A minibinder against a Flavobacterium DUF5666 domain-containing protein

The starting design was a minibinder of 80 residues: SAFNDFSQEEQKEKLKDMLKAMAKYNKKKGDKEAKRNLKKIRKFEKMLDEVKDPETEKKIMNQVMVLLAELVQQAAADEQ

Its target was a DUF5666 domain-containing protein from Flavobacterium, or possibly one domain of it: MKKVLVLLVFFAFAETFAQDTISTKVITNFIGKDKFVKGKVVGVRKSTETNLITLNIDVAFPNNIFSVVVSEKLLNRLKIDYNKLKDKNIVVKGVIVNGKESGGLPSIINPQKFAIVK

Modelled complex:
Amino acid sequence: MKKVLVLLVFFAFAETFAQDTISTKVITNFIGKDKFVKGKVVGVRKSTETNLITLNIDVAFPNNIFSVVVSEKLLNRLKIDYNKLKDKNIVVKGVIVNGKESGGLPSIINPQKFAIVK
Amino acid sequence: SAFNDFSQEEQKEKLKDMLKAMAKYNKKKGDKEAKRNLKKIRKFEKMLDEVKDPETEKKIMNQVMVLLAELVQQAAADEQ
Repeated sequence: MKKVLVLLVFFAFAETFAQDTISTKVITNFIGKDKFVKGKVVGVRKSTETNLITLNIDVAFPNNIFSVVVSEKLLNRLKIDYNKLKDKNIVVKGVIVNGKESGGLPSIINPQKFAIVK
Repeated sequence: SAFNDFSQEEQKEKLKDMLKAMAKYNKKKGDKEAKRNLKKIRKFEKMLDEVKDPETEKKIMNQVMVLLAELVQQAAADEQ
């Protein structure tokens, strides 16, 4: 009885999550919006100068379409080894921004929520 | 919770850390564009330190994210 209730709650969370999540295919429609974005990590780069980590999602450099920028501190708190993120599917939540001066690559900087998903 | 959440205060502190990292990068680079970048970084650091209203803070944090997107992209191009 209680195990069935726990399963129903889990399915409800999964369903809501999938409905509210956008793909990178539509990312440019949501600049300035706070969204859940799902995609595959296809490139991981750590800057030796800044220790910032850039995750390219779905499309790798040089044709990349969306990136997530995190500090090593964020990943360390999550107990995530950045070296193992390539080929993982993730969901992140944050405001989608671009730097107009730099050609406007859509990014989430310092996401509010981060998860590795199946 | 299925996600790891960061509070607005935690996000602000992490953005300040990212601004500090980019300040160090641009200070080392030292060219005219880097000096312009440093001026913008210092302005936002001061704004984040002085803001009291949470809604105004969120707006400033969004502007910082726009700046950081540009700076990270510039630094990535430099390092290629």

All structures and binding changes described here were computed by a structure prediction model, not measured.

The binder laid a short strand against the target, with backbone hydrogen bonds from N4 to target F114 and from F6 to target Q112. In its first helix, M18 nestled among target L52, V69, V70, I109 and N110, while E10, D17 and K28 formed salt bridges with target R77, K73 and E49, respectively. Its third helix covered target V69, V97 and I109 and ended with E79 paired with target R45.

1. With L15R and E79D, predicted affinity fell far below that of the starting design. L15, in the first helix, had rested against target N110, which arginine only grazed. D79 kept the salt bridge to target R45 but lost the hydrogen bond to S47, plausibly because aspartate has a shorter reach. Binder Q11 and M18 also lost contacts. Either substitution could have been responsible, and neither was kept.

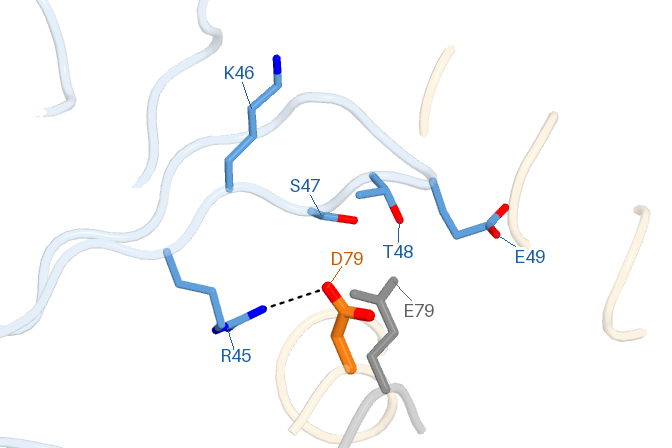
E79D beside target R45, S47 and E49, with the old side chain in gray, the new one in orange and target residues in blue. Only one of the repeated predictions is pictured each time, with dashes for its possible hydrogen bonds; a bond that most other predictions lack is treated as absent in the text.

2. M18Y alone made the starting design much less likely to bind, by the model. Flexible methionine had occupied a largely nonpolar patch around target L52, V70 and I109, which may be less suited to a rigid ring bearing a hydroxyl. The variant could not be placed reliably, so its contacts were unknown.

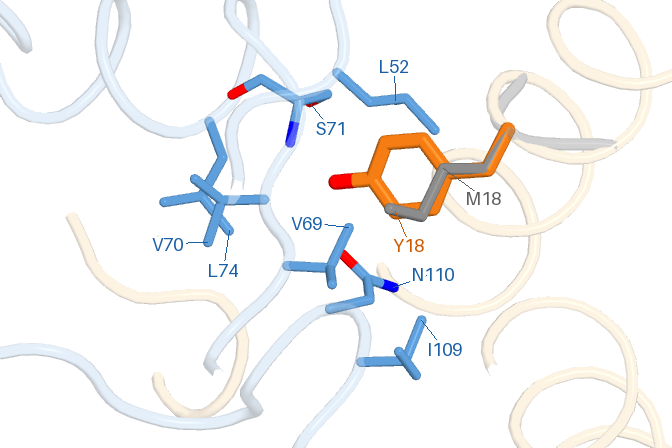
M18Y overlaid on the earlier pose, among target L52, V70, I109 and N110.

3. The design carrying A76V was predicted to bind far worse than the start. A76, in the third helix, had only brushed target R45, and the valine variant had no dependable binding geometry. A branched side chain might crowd this spot or weaken the helix, but the contacts did not explain the loss.

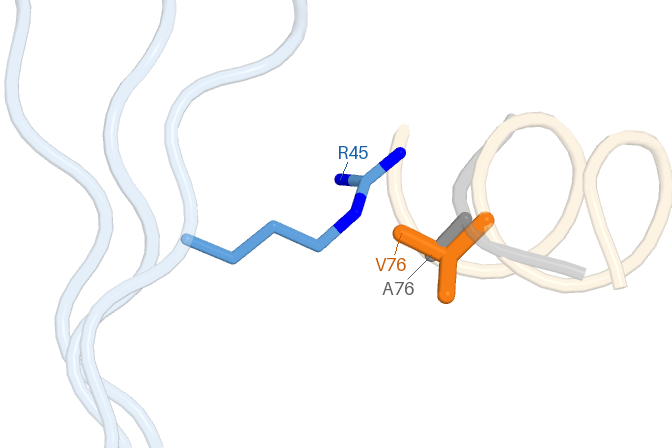
A76V overlaid on the earlier pose, near target R45.

4. Together, E70Y and A75Y sharply decreased predicted affinity, and the start remained the running best. In the third helix, E70 had lain against target G99, and A75 had scarcely reached target R45. Two aromatic rings may have been too bulky here, although the binder's placement was too uncertain to tell.

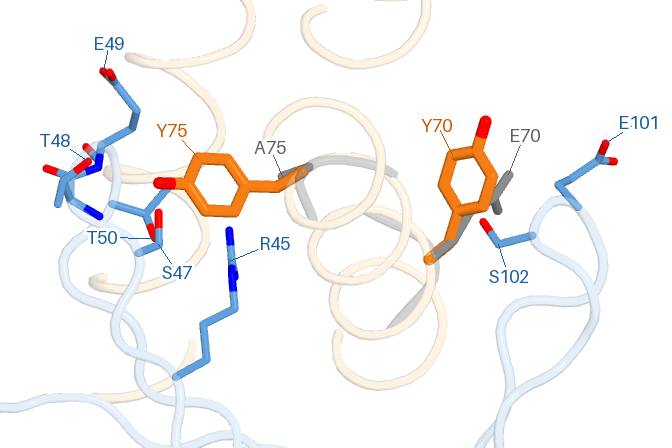
E70Y and A75Y overlaid on the earlier pose, with target R45, E49, E101 and S102.

5. With M22H, the design was predicted to bind better and became the running best. Histidine leaned on target T50 from the first helix, as methionine had. Elsewhere, binder S1 gained a hydrogen bond to the backbone of target I116, Q73 met target G104, and M18 left target V69. A polar ring may suit the threonine-bearing loop, but the local contacts offered no clear explanation.

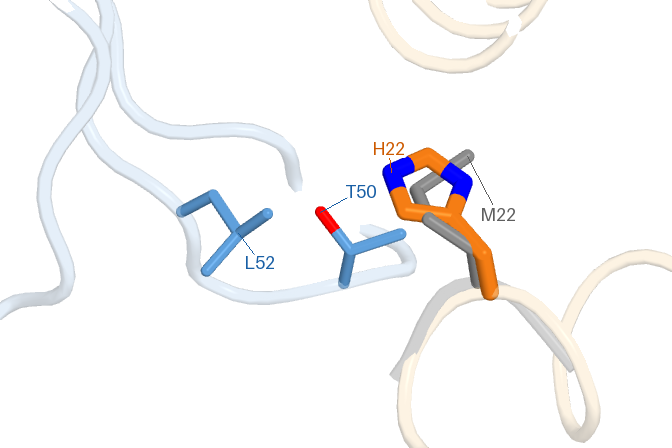
M22H beside target T50 and L52.

6. M18Y, now made alongside H22, gave a much lower predicted affinity than the running best. Methionine had touched target L52, V70, I109 and N110, whereas the tyrosine variant found no convincing position. Histidine one helical turn away apparently did nothing to accommodate the ring.

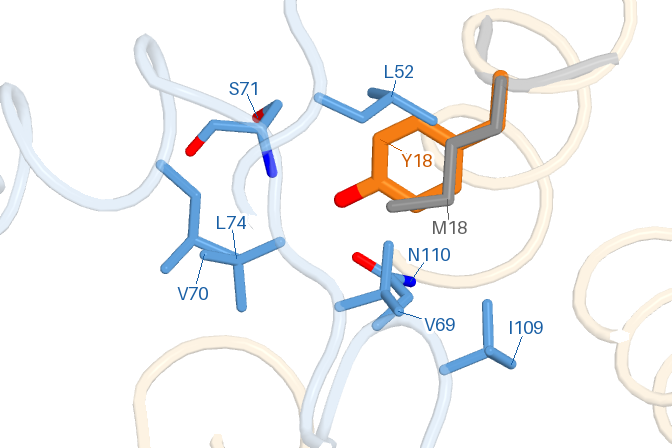
M18Y overlaid on the pose of the H22 design, among target L52, V70, I109 and N110.

7. Q73L left the design far less likely to bind, by the model. From the third helix, Q73 had hydrogen-bonded to target S102 and lain along G104 and L105 in the same loop. Leucine is similar in size but its side chain cannot form hydrogen bonds, which suggested that the amide mattered. Its own contacts could not be assigned.

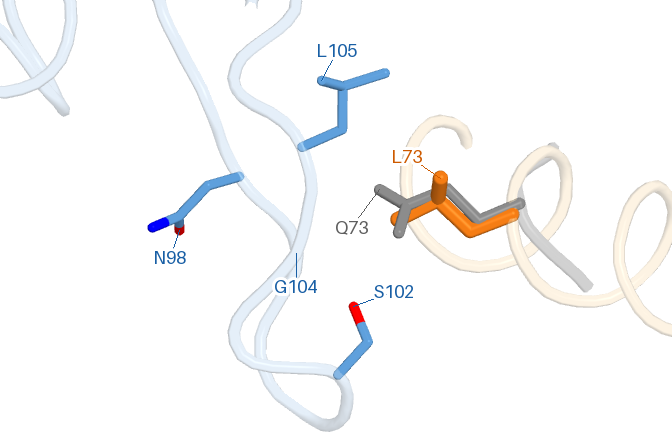
Q73L overlaid on the earlier pose, near target S102, G104 and L105.

8. A design combining S7L and M18Y was predicted to bind much worse. Loop residue S7 had lacked a steady partner, and leucine only skimmed target Q112. Y18 kept methionine's neighbors and added hydrogen bonds to target N110 and the backbone of S71. However, binder S1 lost its bond to target I116, F3 parted from target F36 and A115, and E79 approached the like charge of target E49. Making room for tyrosine may have disturbed the wider fit, though S7L could have contributed.

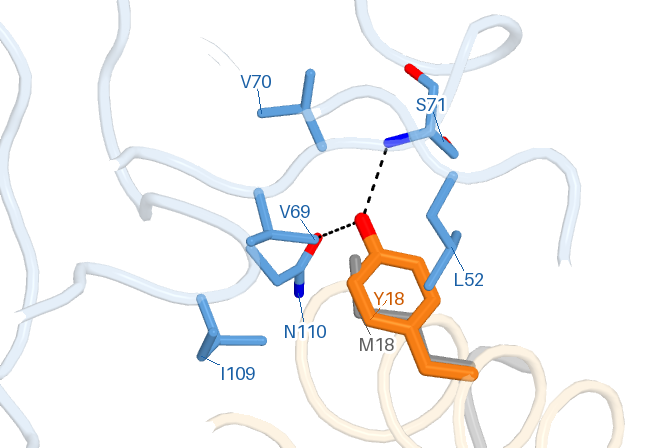
M18Y among target L52, V70, S71, I109 and N110.

9. Pairing M18Y with A75T decreased predicted affinity steeply. A75 had made no lasting target contact, and no trustworthy arrangement emerged to replace the packing of M18. Since M18Y alone had already been costly, the effect of threonine in the third helix could not be judged.

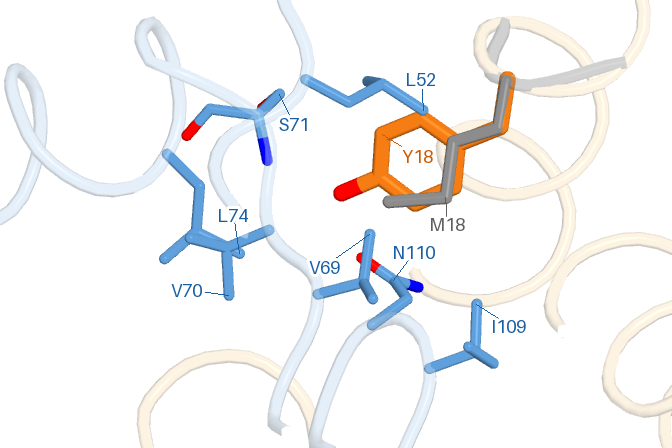
M18Y overlaid on the earlier pose, with target L52, V69, V70 and I109.

10. For Q73S, predicted affinity was far lower. Serine is polar but probably too short to reproduce glutamine's bond to target S102 and its contact with G104 and L105. The modelled complex was too uncertain to confirm this, but polarity alone seemed insufficient.

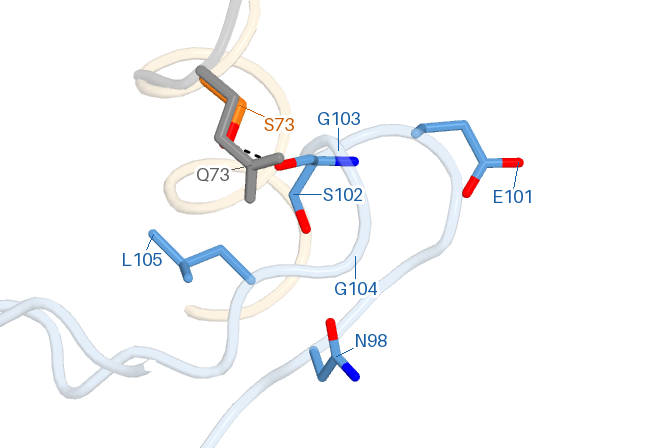
Q73S beside target S102, G104 and L105.

11. With Y25K and Q73Y, the model rated binding much less likely. Lysine removed a first-helix ring that had rested on target E49, while tyrosine replaced the amide bonded to target S102. Lysine could in principle pair with that glutamate, but the new contacts were unresolved and the two effects inseparable.

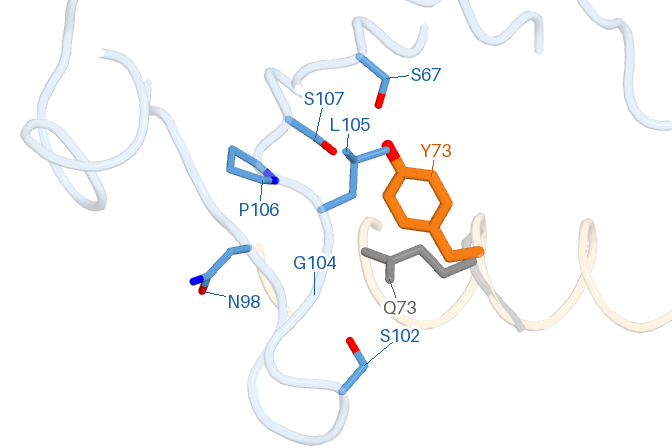
Q73Y overlaid on the earlier pose, near target N98, S102, G104 and L105.

12. The N62H design was predicted to bind far worse. N62, in the third helix, had made only glancing contact with target V95 and V97, and the variant could not be positioned with confidence. The larger ring may have lacked room, though such light contacts explained little.

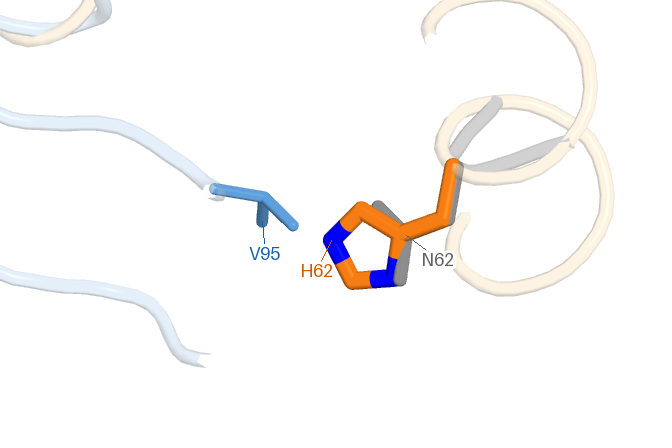
N62H overlaid on the earlier pose, near target V95.

13. E10K with Q73H brought a large decrease in predicted affinity, leaving the M22H design as the running best. E10 had formed a salt bridge with target R77, which lysine would be expected to repel. Histidine may also have missed the geometry of glutamine's bond to target S102. Without a reliable structure or separate variants, neither explanation could be singled out.

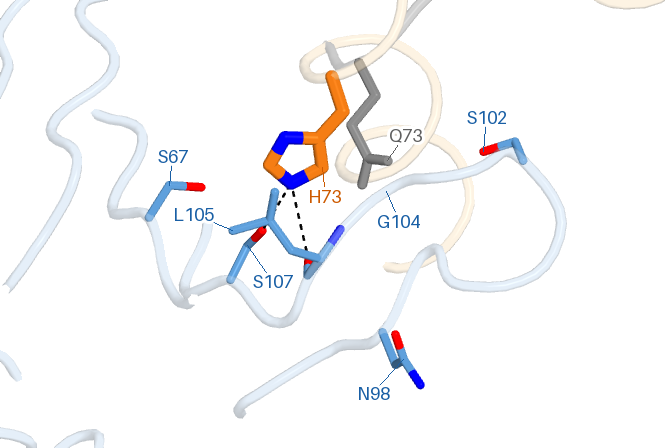
Q73H beside target N98, S102, G104 and L105.

14. With F3L and K14E, predicted affinity increased, and both joined H22 in the running best. K14, in the first helix, had touched target L74 and N110 while lying near the positive R77. Glutamate kept the N110 contact and gained a salt bridge to target K73 and a hydrogen bond to S71. Near the binder's amino terminus, L3 retained target K113 and A115 but gave up F36, V91 and F114. The charge reversal offered a plausible reason for the gain, but neither substitution was tested alone.

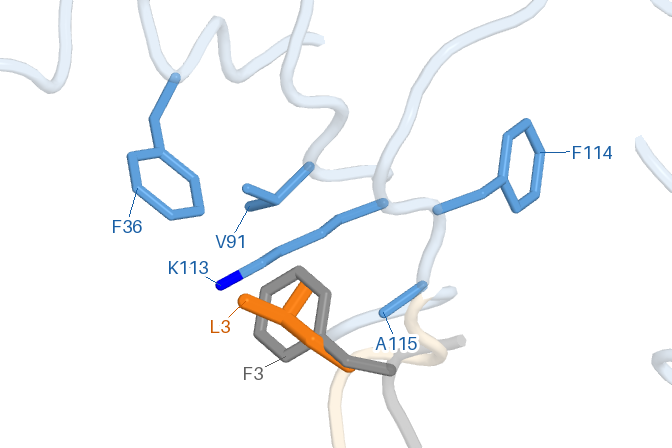
F3L among target F36, V91, K113, F114 and A115.

15. Q73Y and E79R made the design less likely to bind, by the model, and were not kept. Y73 lay against target S102 and G104 but lacked the hydrogen bond that glutamine now made to the backbone of L105. E79 had paired with target R45 and hydrogen-bonded to S47, T48 and the backbone of T48 and E49; arginine forfeited these bonds and set a positive charge against R45. Binder K28 also lost its salt bridge, while target E101 gained one with binder K40 but came close to the like charge of binder E70. Both substitutions may have contributed.

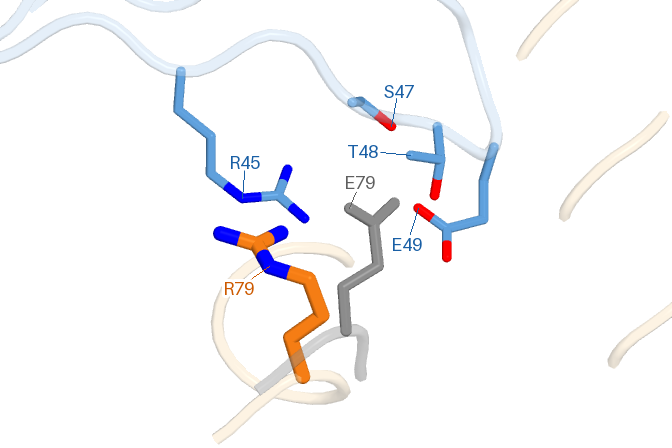
E79R beside target R45, S47, T48 and E49.

16. With A69I, predicted affinity was lower than for the running best. Alanine in the third helix had touched target I109, and isoleucine also reached V69, V97 and S107. Binder Q11 and L15 gained contacts with target N110, but M65, Q73 and Q80 lost their packing against target V97, L105 and F61, respectively. The extra bulk may have shifted the third helix from its seat.

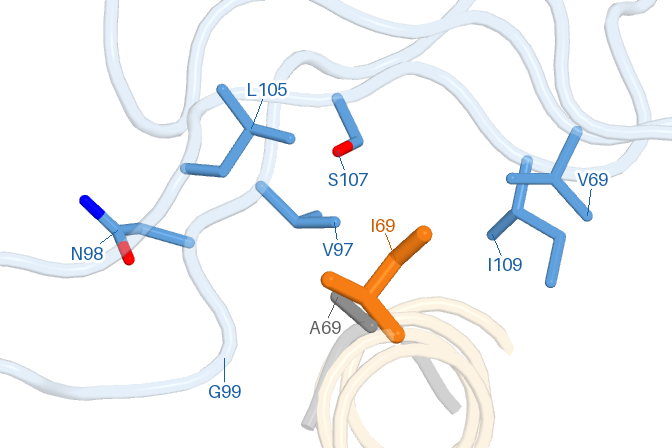
A69I among target V69, V97, S107 and I109.

The best design overall was design 14, which carried F3L, K14E and M22H. It had a confidently modelled interface and was predicted to bind far better than the start.

Its sequence was: SALNDFSQEEQKEELKDMLKAHAKYNKKKGDKEAKRNLKKIRKFEKMLDEVKDPETEKKIMNQVMVLLAELVQQAAADEQ

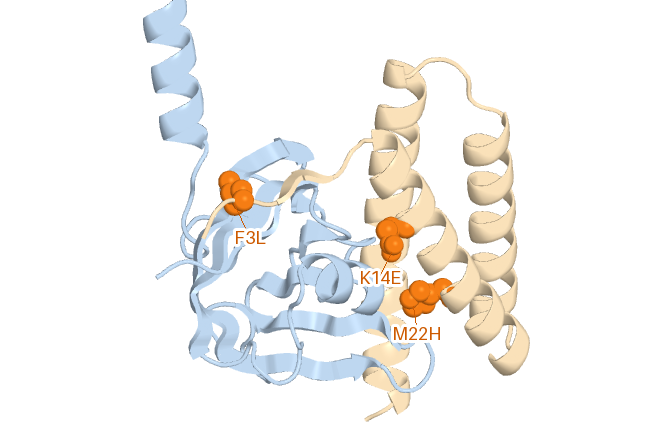
The final complex, with the target in pale blue, the binder in pale orange and the side chains from F3L, K14E and M22H as orange spheres.

The predictions favored a binder with a close-fitting nonpolar center: flexible M18 against target L52 and V70, and M65, V66, L68, a small A69 and V72 over target V69, V97 and I109. Beside these, the aromatic F6 on the binder's strand met target L74 and L78. The preferred design surrounded this center with complementary charges, setting acidic residues at 10, 14 and 17 toward target K73 and R77, lysine at 28 toward target E49, and glutamate at 79 toward target R45 and its adjoining loop. The predictions also favored histidine at binder position 22 and glutamine at 73, while leucine at 3 was accepted in company with E14. They argued against tyrosine at 18, larger side chains at 62, 69 and 76, and, on the evidence of paired substitutions only, positive charge at 10, 15 or 79.